Client: The target is thioredoxin from Pseudomonadota: MPLPNPILCVTDASFEEDVLRPPGILLLDFWAPWCAPCRLLAPLLEELAAEYAGGIRVAKINADANAAAVERLAVRSLPTLILWQDGVERERVLGLSNKSRLAAMLDRYLED

The starting nanobody is: QVQLVESGGGSAQPGGSLRLSCAVSGSISSIYFLGWFRQAPGKQRELVARIFAADGETNYADSVKGRFTISRDNGWNTVYLQSNSLKPEDSAVYYCNVRLKDGDIILLKQYWGQGTQVTVSS

Predicted starting complex, target first:
Amino acid sequence: MPLPNPILCVTDASFEEDVLRPPGILLLDFWAPWCAPCRLLAPLLEELAAEYAGGIRVAKINADANAAAVERLAVRSLPTLILWQDGVERERVLGLSNKSRLAAMLDRYLED
Amino acid sequence: QVQLVESGGGSAQPGGSLRLSCAVSGSISSIYFLGWFRQAPGKQRELVARIFAADGETNYADSVKGRFTISRDNGWNTVYLQSNSLKPEDSAVYYCNVRLKDGDIILLKQYWGQGTQVTVSS
């Protein structure tokens, strides 16, 4: 059976359960429907989710619909990627990035 | 900093027209989109129309398509909303709004005007 790794949709209501409580590595994407660079990033995240199945989880959260998370995390721009380890924020990536850069970042948290 | 000042609101009969204007001042070289939102009493603020700076693409609420037209001058100093075939349901405070960018980074902070009242008699 293939190891599934679908991109999780996070909301304000699910934030604790989806982001803070689970152990391991989570890459969280803040986006909005009107954000053209966010749409360019989305397929790269699908590829990374598949390639890193079993090692990381990938999630997305709509900034227009989830003002509490936006305020709580002081997200000021889109796209914003936040990398979490064991419910603790480790890094942020602002704006559009390429797959190689994101993969190199993820590899740092999966080694050793 | 960007400042927005609306004008052109007022009263209209059903089927009438109003042209709303929004004077835009401040640092405008980083505009992602400009638009119009409206809010009627007891309702959520809703998008009416917006225009994207990069390609001129527009979005309209379904309720205004074919009746309202957003436009701007060449320098983005003024944004207009030509509001035709007005209905009582169009009565609301209309707000001009802008969202800014820095390259491929789109800022979440929005700037809003003070609002201008549009009232369409029933």
């Amino acid at each position: 059976m293939p190891l599934p790794n679908p991109i999780l949709c996070v909301t304000d209501a699910s934030f604790e359960e989806d982001v803070l409580r689970p152990p391991g590595i989570l890459l969280l994407d803040f986006w909005a429907p009107w954000c053209a660079p966010c749409r360019l990033l989305a397929p790269l995240l699908e590829e990374l989710a598949a390639e890193y199945a079993g090692g990381i989880r990938v999630a997305k959260i709509n900034a227009d619909a989830n003002a509490a998370a936006v305020e709580r995390l002081a997200v000021r721009s889109l796209p914003t990627l936040i990398l979490w380890q064991d419910g603790v924020e480790r890094e942020r990536v602002l704006g559009l990035s390429n797959k190689s850069r994101l993969a190199a970042m993820l590899d740092r948290y999966l080694e050793d | 900093q960007v400042q927005l000042v609306e004008s052109g609101g007022g009263s209209a009969q059903p089927g009438g027209s109003l042209r709303l204007s929004c004077a835009v001042s401040g640092s405008i070289s980083s505009i992602y989109f400009l638009g119009w939102f409206r809010q009627a009493p007891g309702k959520q603020r809703e998008l009416v129309a917006r225009i994207f700076a990069a390609d001129g693409e527009t979005n309209y609420a379904d309720s205004v398509k074919g009746r309202f037209t957003i436009s701007r001058d060449n320098g983005w100093n003024t944004v207009y909303l030509q509001s035709n075939s007005l209905k009582p349901e169009d009565s609301a405070v209309y707000y001009c709004n802008v969202r800014l960018k820095d390259g491929d980074i789109i800022l979440l902070k929005q700037y809003w005007g003070q609002g201008t009242q549009v009232t369409v008699s029933s």

Consultant: All structures and binding changes discussed here are computational predictions, not laboratory measurements.

Client: Numbering sequentially along each chain, the first design mutates the binder's CDR3 loop with p.Ile105Trp, p.Leu107Asn and p.Leu108Met. What happens?

Consultant: Ile105 originally rests against target Leu94, and Leu107 grazes target Arg76 and Ser77. Leu108 nestles among target Trp34 and residues Val75 to Leu78, making a backbone-to-backbone hydrogen bond with Arg76. Predicted binding is essentially unchanged, so the starting sequence remains the baseline. The nanobody docks differently, however: Trp105 lies against target Phe15, Glu16, Leu20, Ala69 and Arg72, Met108 meets target Leu20 and Arg72, and Asn107 has no lasting partner. The tie therefore says little about how these residues suit the original site.

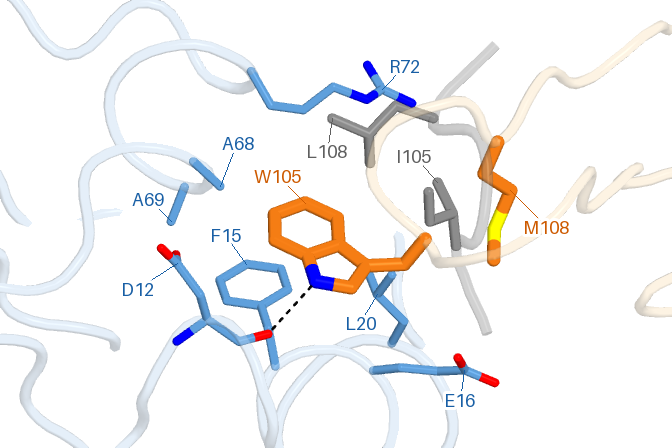
Mutations p.Ile105Trp and p.Leu108Met near target Phe15, Leu20 and Arg72, with the old binder overlaid on the new pose (old side chains gray, new orange, target blue). Throughout, dashed lines are the polar contacts of just the one model drawn; the text goes by what most predictions agree on, which may be fewer bonds.

Client: What about p.Asp104Thr, p.Leu107Ile and p.Leu108Lys together?

Consultant: Besides those two leucines, this changes Asp104, which touches target Pro37 and Leu96 and hydrogen-bonds to the latter's backbone. Predicted binding is greatly reduced. No reliable docking arrangement emerges, and this design alone cannot show which mutation is responsible.

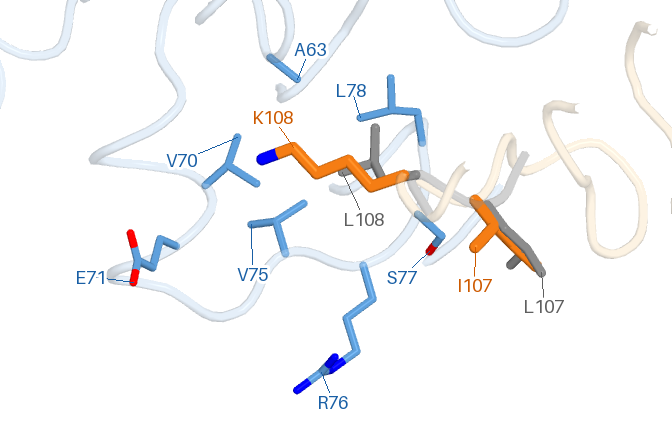
Mutations p.Leu108Lys and p.Leu107Ile, overlaid on the earlier pose near target Val70, Arg76 and Leu78.

Client: And p.Asp104Glu, p.Leu107Glu and p.Leu108Val at the same positions?

Consultant: The original residues span the site from target Leu96 to Arg76. This is a much poorer predicted binder, with no settled placement. A longer acid at 104, an added charge at 107 or a shorter side chain at 108 could each contribute.

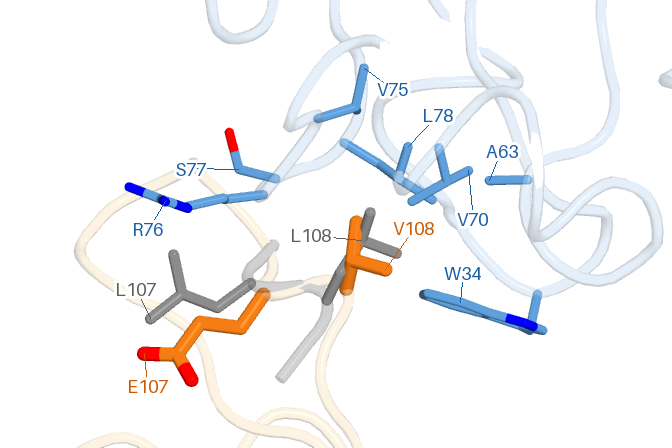
Mutations p.Leu108Val and p.Leu107Glu beside target Trp34, Arg76 and Ser77.

Client: How does p.Ile106Leu fare alone?

Consultant: Ile106 sits against target Trp34 and Pro37, and its backbone hydrogen-bonds with that of target Leu78. The modelled interaction gets far weaker. The new contacts are uncertain, but leucine has the same size and similar hydrophobicity, so isoleucine's branching near the backbone probably matters for the fit.

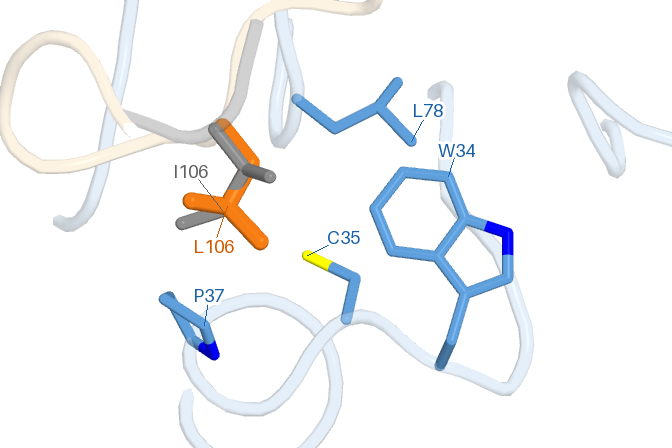
Mutation p.Ile106Leu, superimposed on the earlier pose by target Trp34, Pro37 and Leu78.

Client: What does p.Tyr32Val do in CDR1?

Consultant: Tyr32 leans on target Trp34 and hydrogen-bonds to the backbone of Trp34 and Ala36. Predicted binding is much weaker, and the complex is poorly defined. Valine has neither the ring nor the hydroxyl, so it presumably cannot supply the same packing and polar contacts.

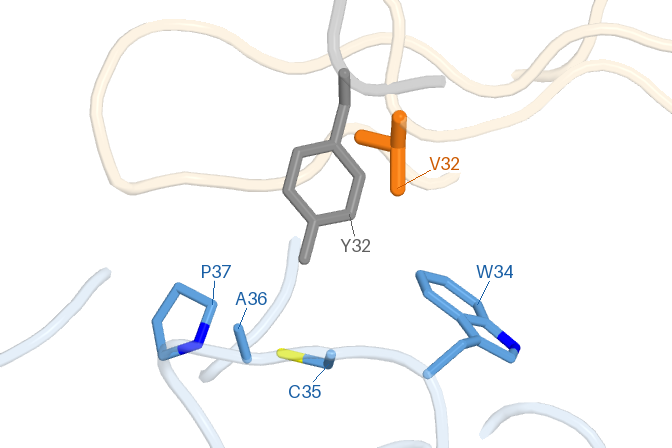
Mutation p.Tyr32Val with target Trp34 through Pro37.

Client: What about p.Leu108Lys by itself?

Consultant: Leu108 occupies the patch around target Trp34, Val75 and Leu78. This design is expected to be a far weaker binder. It has no dependable placement, plausibly because a charge is costly in those nonpolar surroundings. This mutation could suffice to explain the loss in the earlier triple containing it.

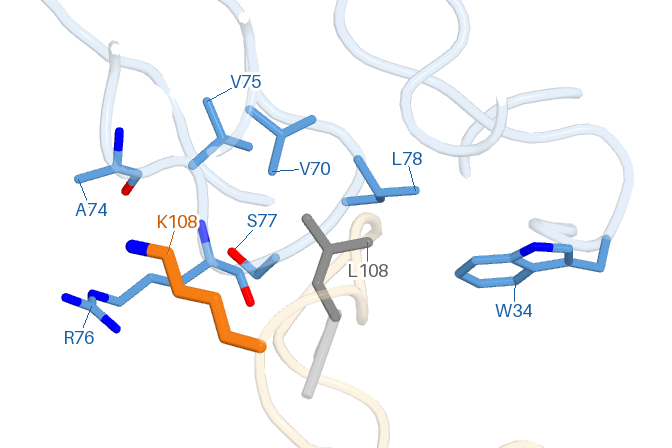
Mutation p.Leu108Lys, overlaid on the earlier pose among target Trp34, Val75 and Leu78.

Client: And p.Arg99Ile, in CDR3?

Consultant: Arg99 lies against target Trp34. Predicted binding is sharply reduced, leaving no trustworthy contacts to inspect. Arginine's long chain and flat, charged tip suit an aromatic ring, and isoleucine may be unable to reproduce that pairing.

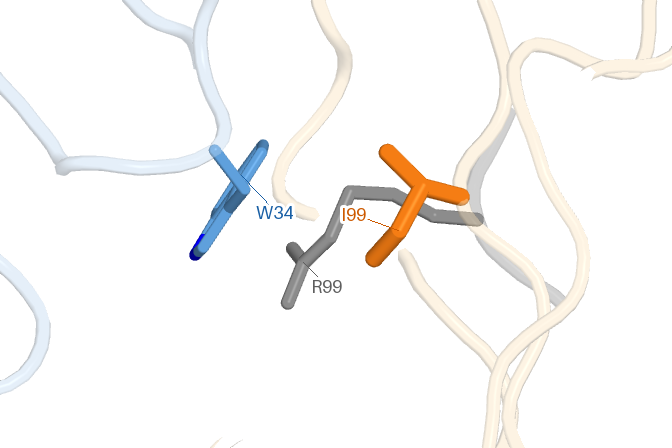
Mutation p.Arg99Ile beside target Trp34.

Client: What comes of combining p.Asp104Thr, p.Ile106Arg and p.Leu108Pro?

Consultant: The old residues hydrogen-bond to the target backbone at Leu96, Leu78 and Arg76, respectively. The modelled interaction gets much weaker, and its geometry is unresolved. Proline lacks a backbone amide hydrogen and arginine brings charge to a nonpolar contact; either might hurt, but the three effects cannot be separated.

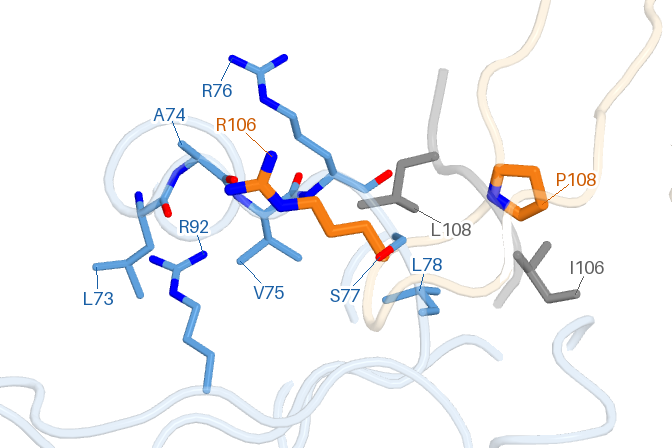
Mutations p.Leu108Pro and p.Ile106Arg, placed on the earlier pose near target Arg76, Leu78 and Arg92.

Client: How about p.Asp104Asn?

Consultant: Asp104 contacts target Pro37 and Leu96, with a hydrogen bond to the Leu96 backbone. Predicted binding is reduced. Asn104 still touches Leu96 but loses both the bond and the Pro37 contact, suggesting that the charged carboxylate is the better acceptor for that backbone amide.

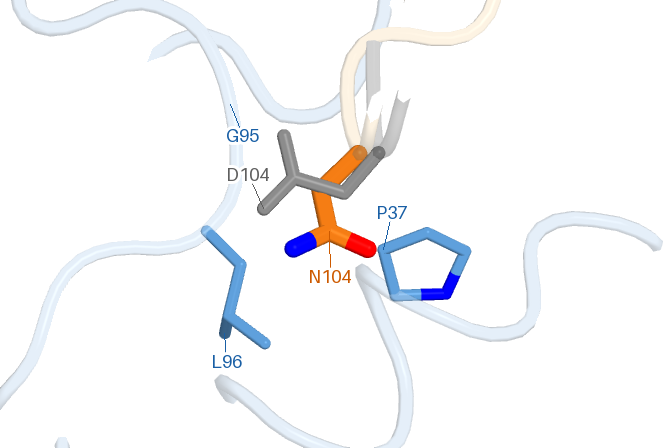
Mutation p.Asp104Asn with target Pro37, Gly95 and Leu96.

Client: What follows from p.Arg99Pro?

Consultant: This replaces the arginine adjoining target Trp34. The result is a far poorer predicted binder that cannot be placed with confidence. Proline probably forfeits the ring contact and may also distort the base of CDR3.

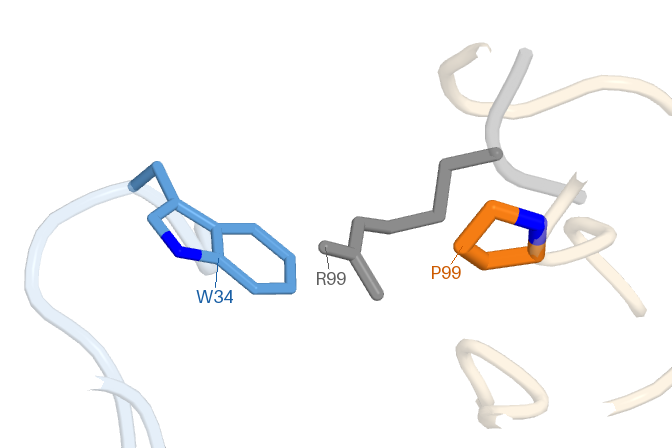
Mutation p.Arg99Pro near target Trp34.

Client: And p.Arg99Leu?

Consultant: The same contact with target Trp34 is involved. Predicted binding is far weaker, with no clear docking. Since isoleucine, proline and leucine all fall short, a nonpolar side chain seems a poor substitute for arginine's reach or charge.

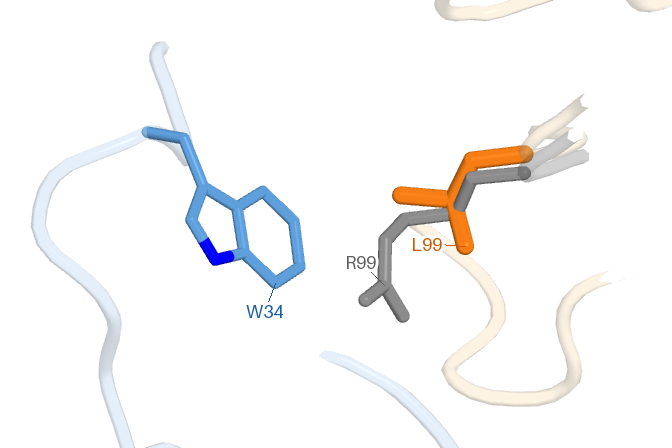
Mutation p.Arg99Leu next to target Trp34.

Client: What does p.Gln110Arg do?

Consultant: Gln110, in CDR3, has no consistent contact with the target. Predicted binding is improved, and this design becomes the baseline. Arg110 just reaches target Asp64, so attraction between opposite charges may help, although the contact is too faint to call a salt bridge.

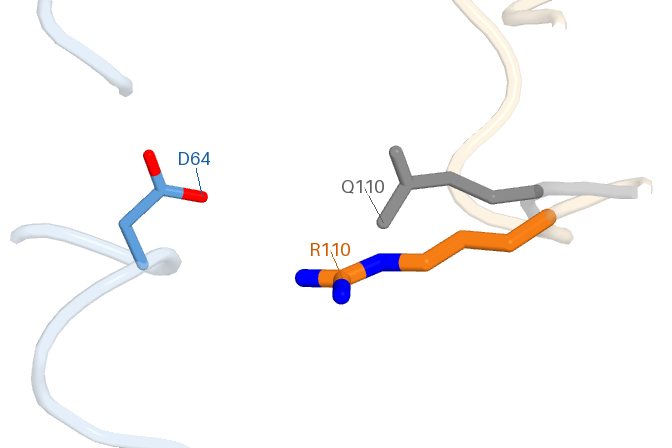
Mutation p.Gln110Arg with target Asp64.

Client: On that baseline, what about p.Ile106Gln?

Consultant: Ile106 lies against target Trp34 and Pro37 while pairing with the Leu78 backbone. The modelled interaction gets much weaker, and no convincing arrangement appears. Taken with the leucine result, this suggests the position needs both nonpolar character and a particular shape.

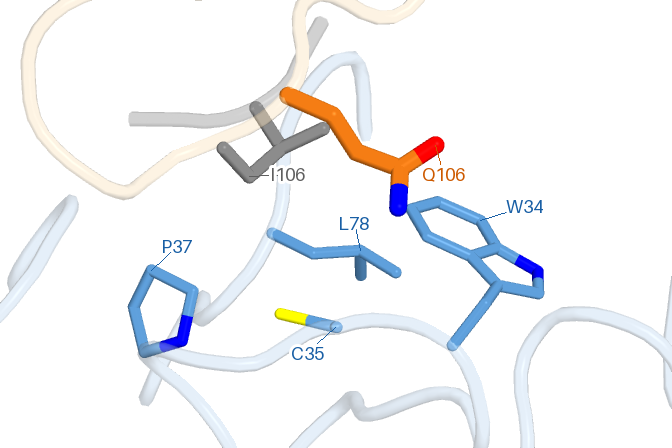
Mutation p.Ile106Gln, superimposed on the earlier pose beside target Trp34, Pro37 and Leu78.

Client: How do p.Phe33Tyr, p.Leu107Ser and p.Lys109Asp fare together?

Consultant: Phe33, in CDR1, rests on target Trp34. In CDR3, Leu107 brushes target Arg76 and Ser77, and Lys109 brushes Arg76. This is a better predicted binder, so all three mutations join the baseline. Tyr33 keeps the Trp34 contact, Ser107 lightly touches target Trp34, Arg76 and Ser77, and Asp109 stays at the edge of Arg76. Swapping a positive charge for a negative one near that arginine could help, but no single mutation can be credited.

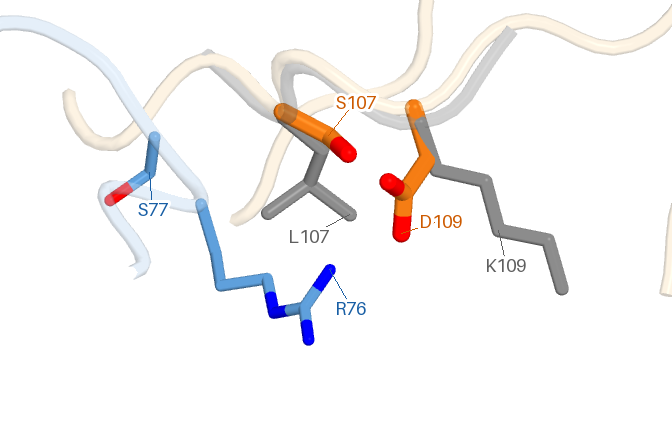
Mutations p.Leu107Ser and p.Lys109Asp by target Arg76 and Ser77.

Client: What happens with p.Ser107Tyr?

Consultant: Ser107 has only glancing contact with target Trp34, Arg76 and Ser77. Predicted binding is stronger, and Tyr107 is carried into the baseline. The tyrosine merely skims Arg76 and Ser77, so the contacts do not explain the gain.

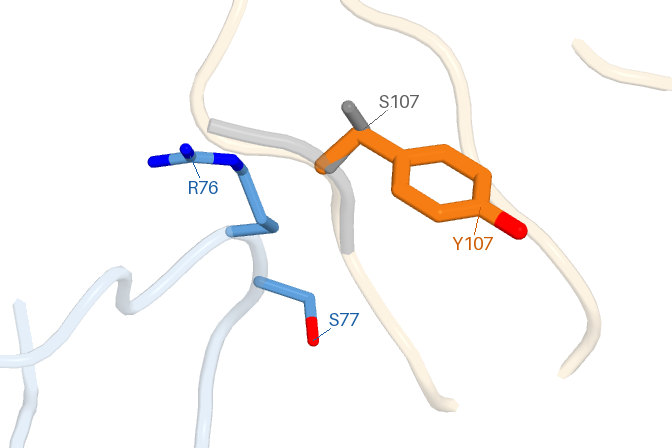
Mutation p.Ser107Tyr alongside target Arg76 and Ser77.

Client: How does p.Leu108Lys behave in this background?

Consultant: Leu108 still sits among target Trp34 and Val75 to Leu78. Predicted binding is greatly reduced. Here Lys108 keeps the backbone bond to target Arg76 and touches Val70 and Arg76, but loses the packing against Trp34, Val75, Ser77 and Leu78. The backbone bond apparently cannot compensate for losing leucine's hydrophobic fit.

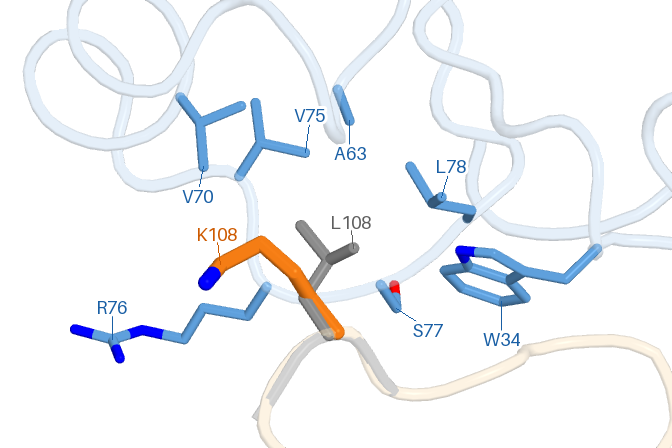
Mutation p.Leu108Lys among target Trp34, Val70, Arg76 and Leu78.

Client: What about p.Tyr32Lys, p.Ile105Ser and p.Tyr107Thr?

Consultant: Tyr32 engages target Trp34 and Ala36, Ile105 covers target Leu94, and Tyr107 grazes target Arg76 and Ser77. This design is expected to be a much weaker binder, and its placement is uncertain. Losing Tyr32 is a plausible cause, given the valine result, though the other mutations may contribute.

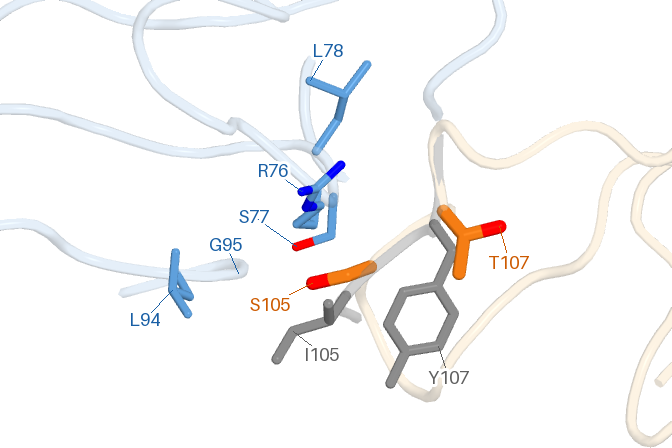
Mutations p.Ile105Ser and p.Tyr107Thr near target Arg76, Ser77 and Leu94.

Client: And p.Tyr33Phe, p.Arg99Trp and p.Ile105Thr?

Consultant: Tyr33 and Arg99 both adjoin target Trp34, while Ile105 meets target Leu94. The modelled interaction gets far weaker, with no reliable structure to read. That fits the other losses of Arg99, but does not isolate its role.

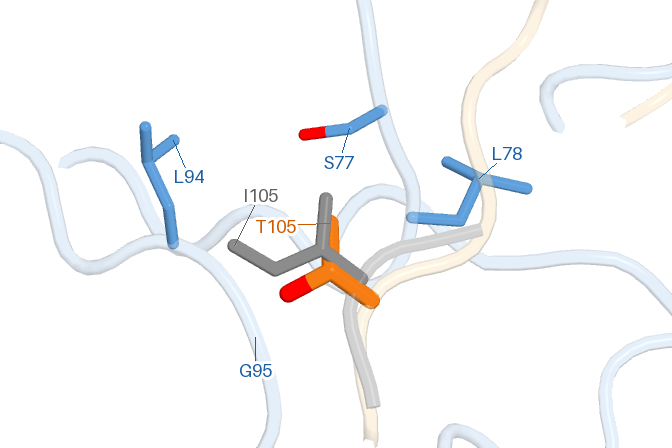
Mutation p.Ile105Thr with target Ser77, Leu78, Leu94 and Gly95.

Client: Which design is best overall?

Consultant: The one carrying p.Phe33Tyr, p.Leu107Tyr, p.Lys109Asp and p.Gln110Arg, whose predicted binding is much stronger than the starting nanobody's: QVQLVESGGGSAQPGGSLRLSCAVSGSISSIYYLGWFRQAPGKQRELVARIFAADGETNYADSVKGRFTISRDNGWNTVYLQSNSLKPEDSAVYYCNVRLKDGDIIYLDRYWGQGTQVTVSS

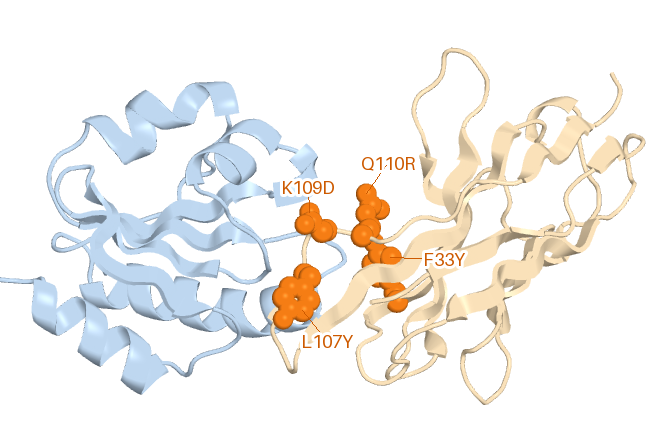
The whole final complex, with the target pale blue, the binder pale orange and side chains that differ from the start as orange spheres.

Client: So what does this target want from a binder?

Consultant: The predictions favor surrounding target Trp34 while hydrogen-bonding to the exposed backbone nearby. In the best design, binder Tyr32, Tyr33, Arg50, Arg99, Ile106 and Leu108 all contact that tryptophan. Position 32 favors tyrosine's ring and hydroxyl, 99 a long, positive arginine, and 104 an aspartate facing the backbone of target Leu96. Isoleucine at 106 and leucine at 108 provide closely fitting nonpolar side chains while their backbones pair with target Leu78 and Arg76. Binder Ile105 covers target Leu94, although no design tests it alone.

The predicted gains come mostly from the rim: arginine at 110 near target Asp64, tyrosine at 107, and the combination that includes Tyr33 and Asp109. The predictions therefore favor varying the edges and preserving the center, avoiding lysine at 108, nonpolar replacements for Arg99, removal of Tyr32, and even such conservative swaps as p.Ile106Leu and p.Asp104Asn.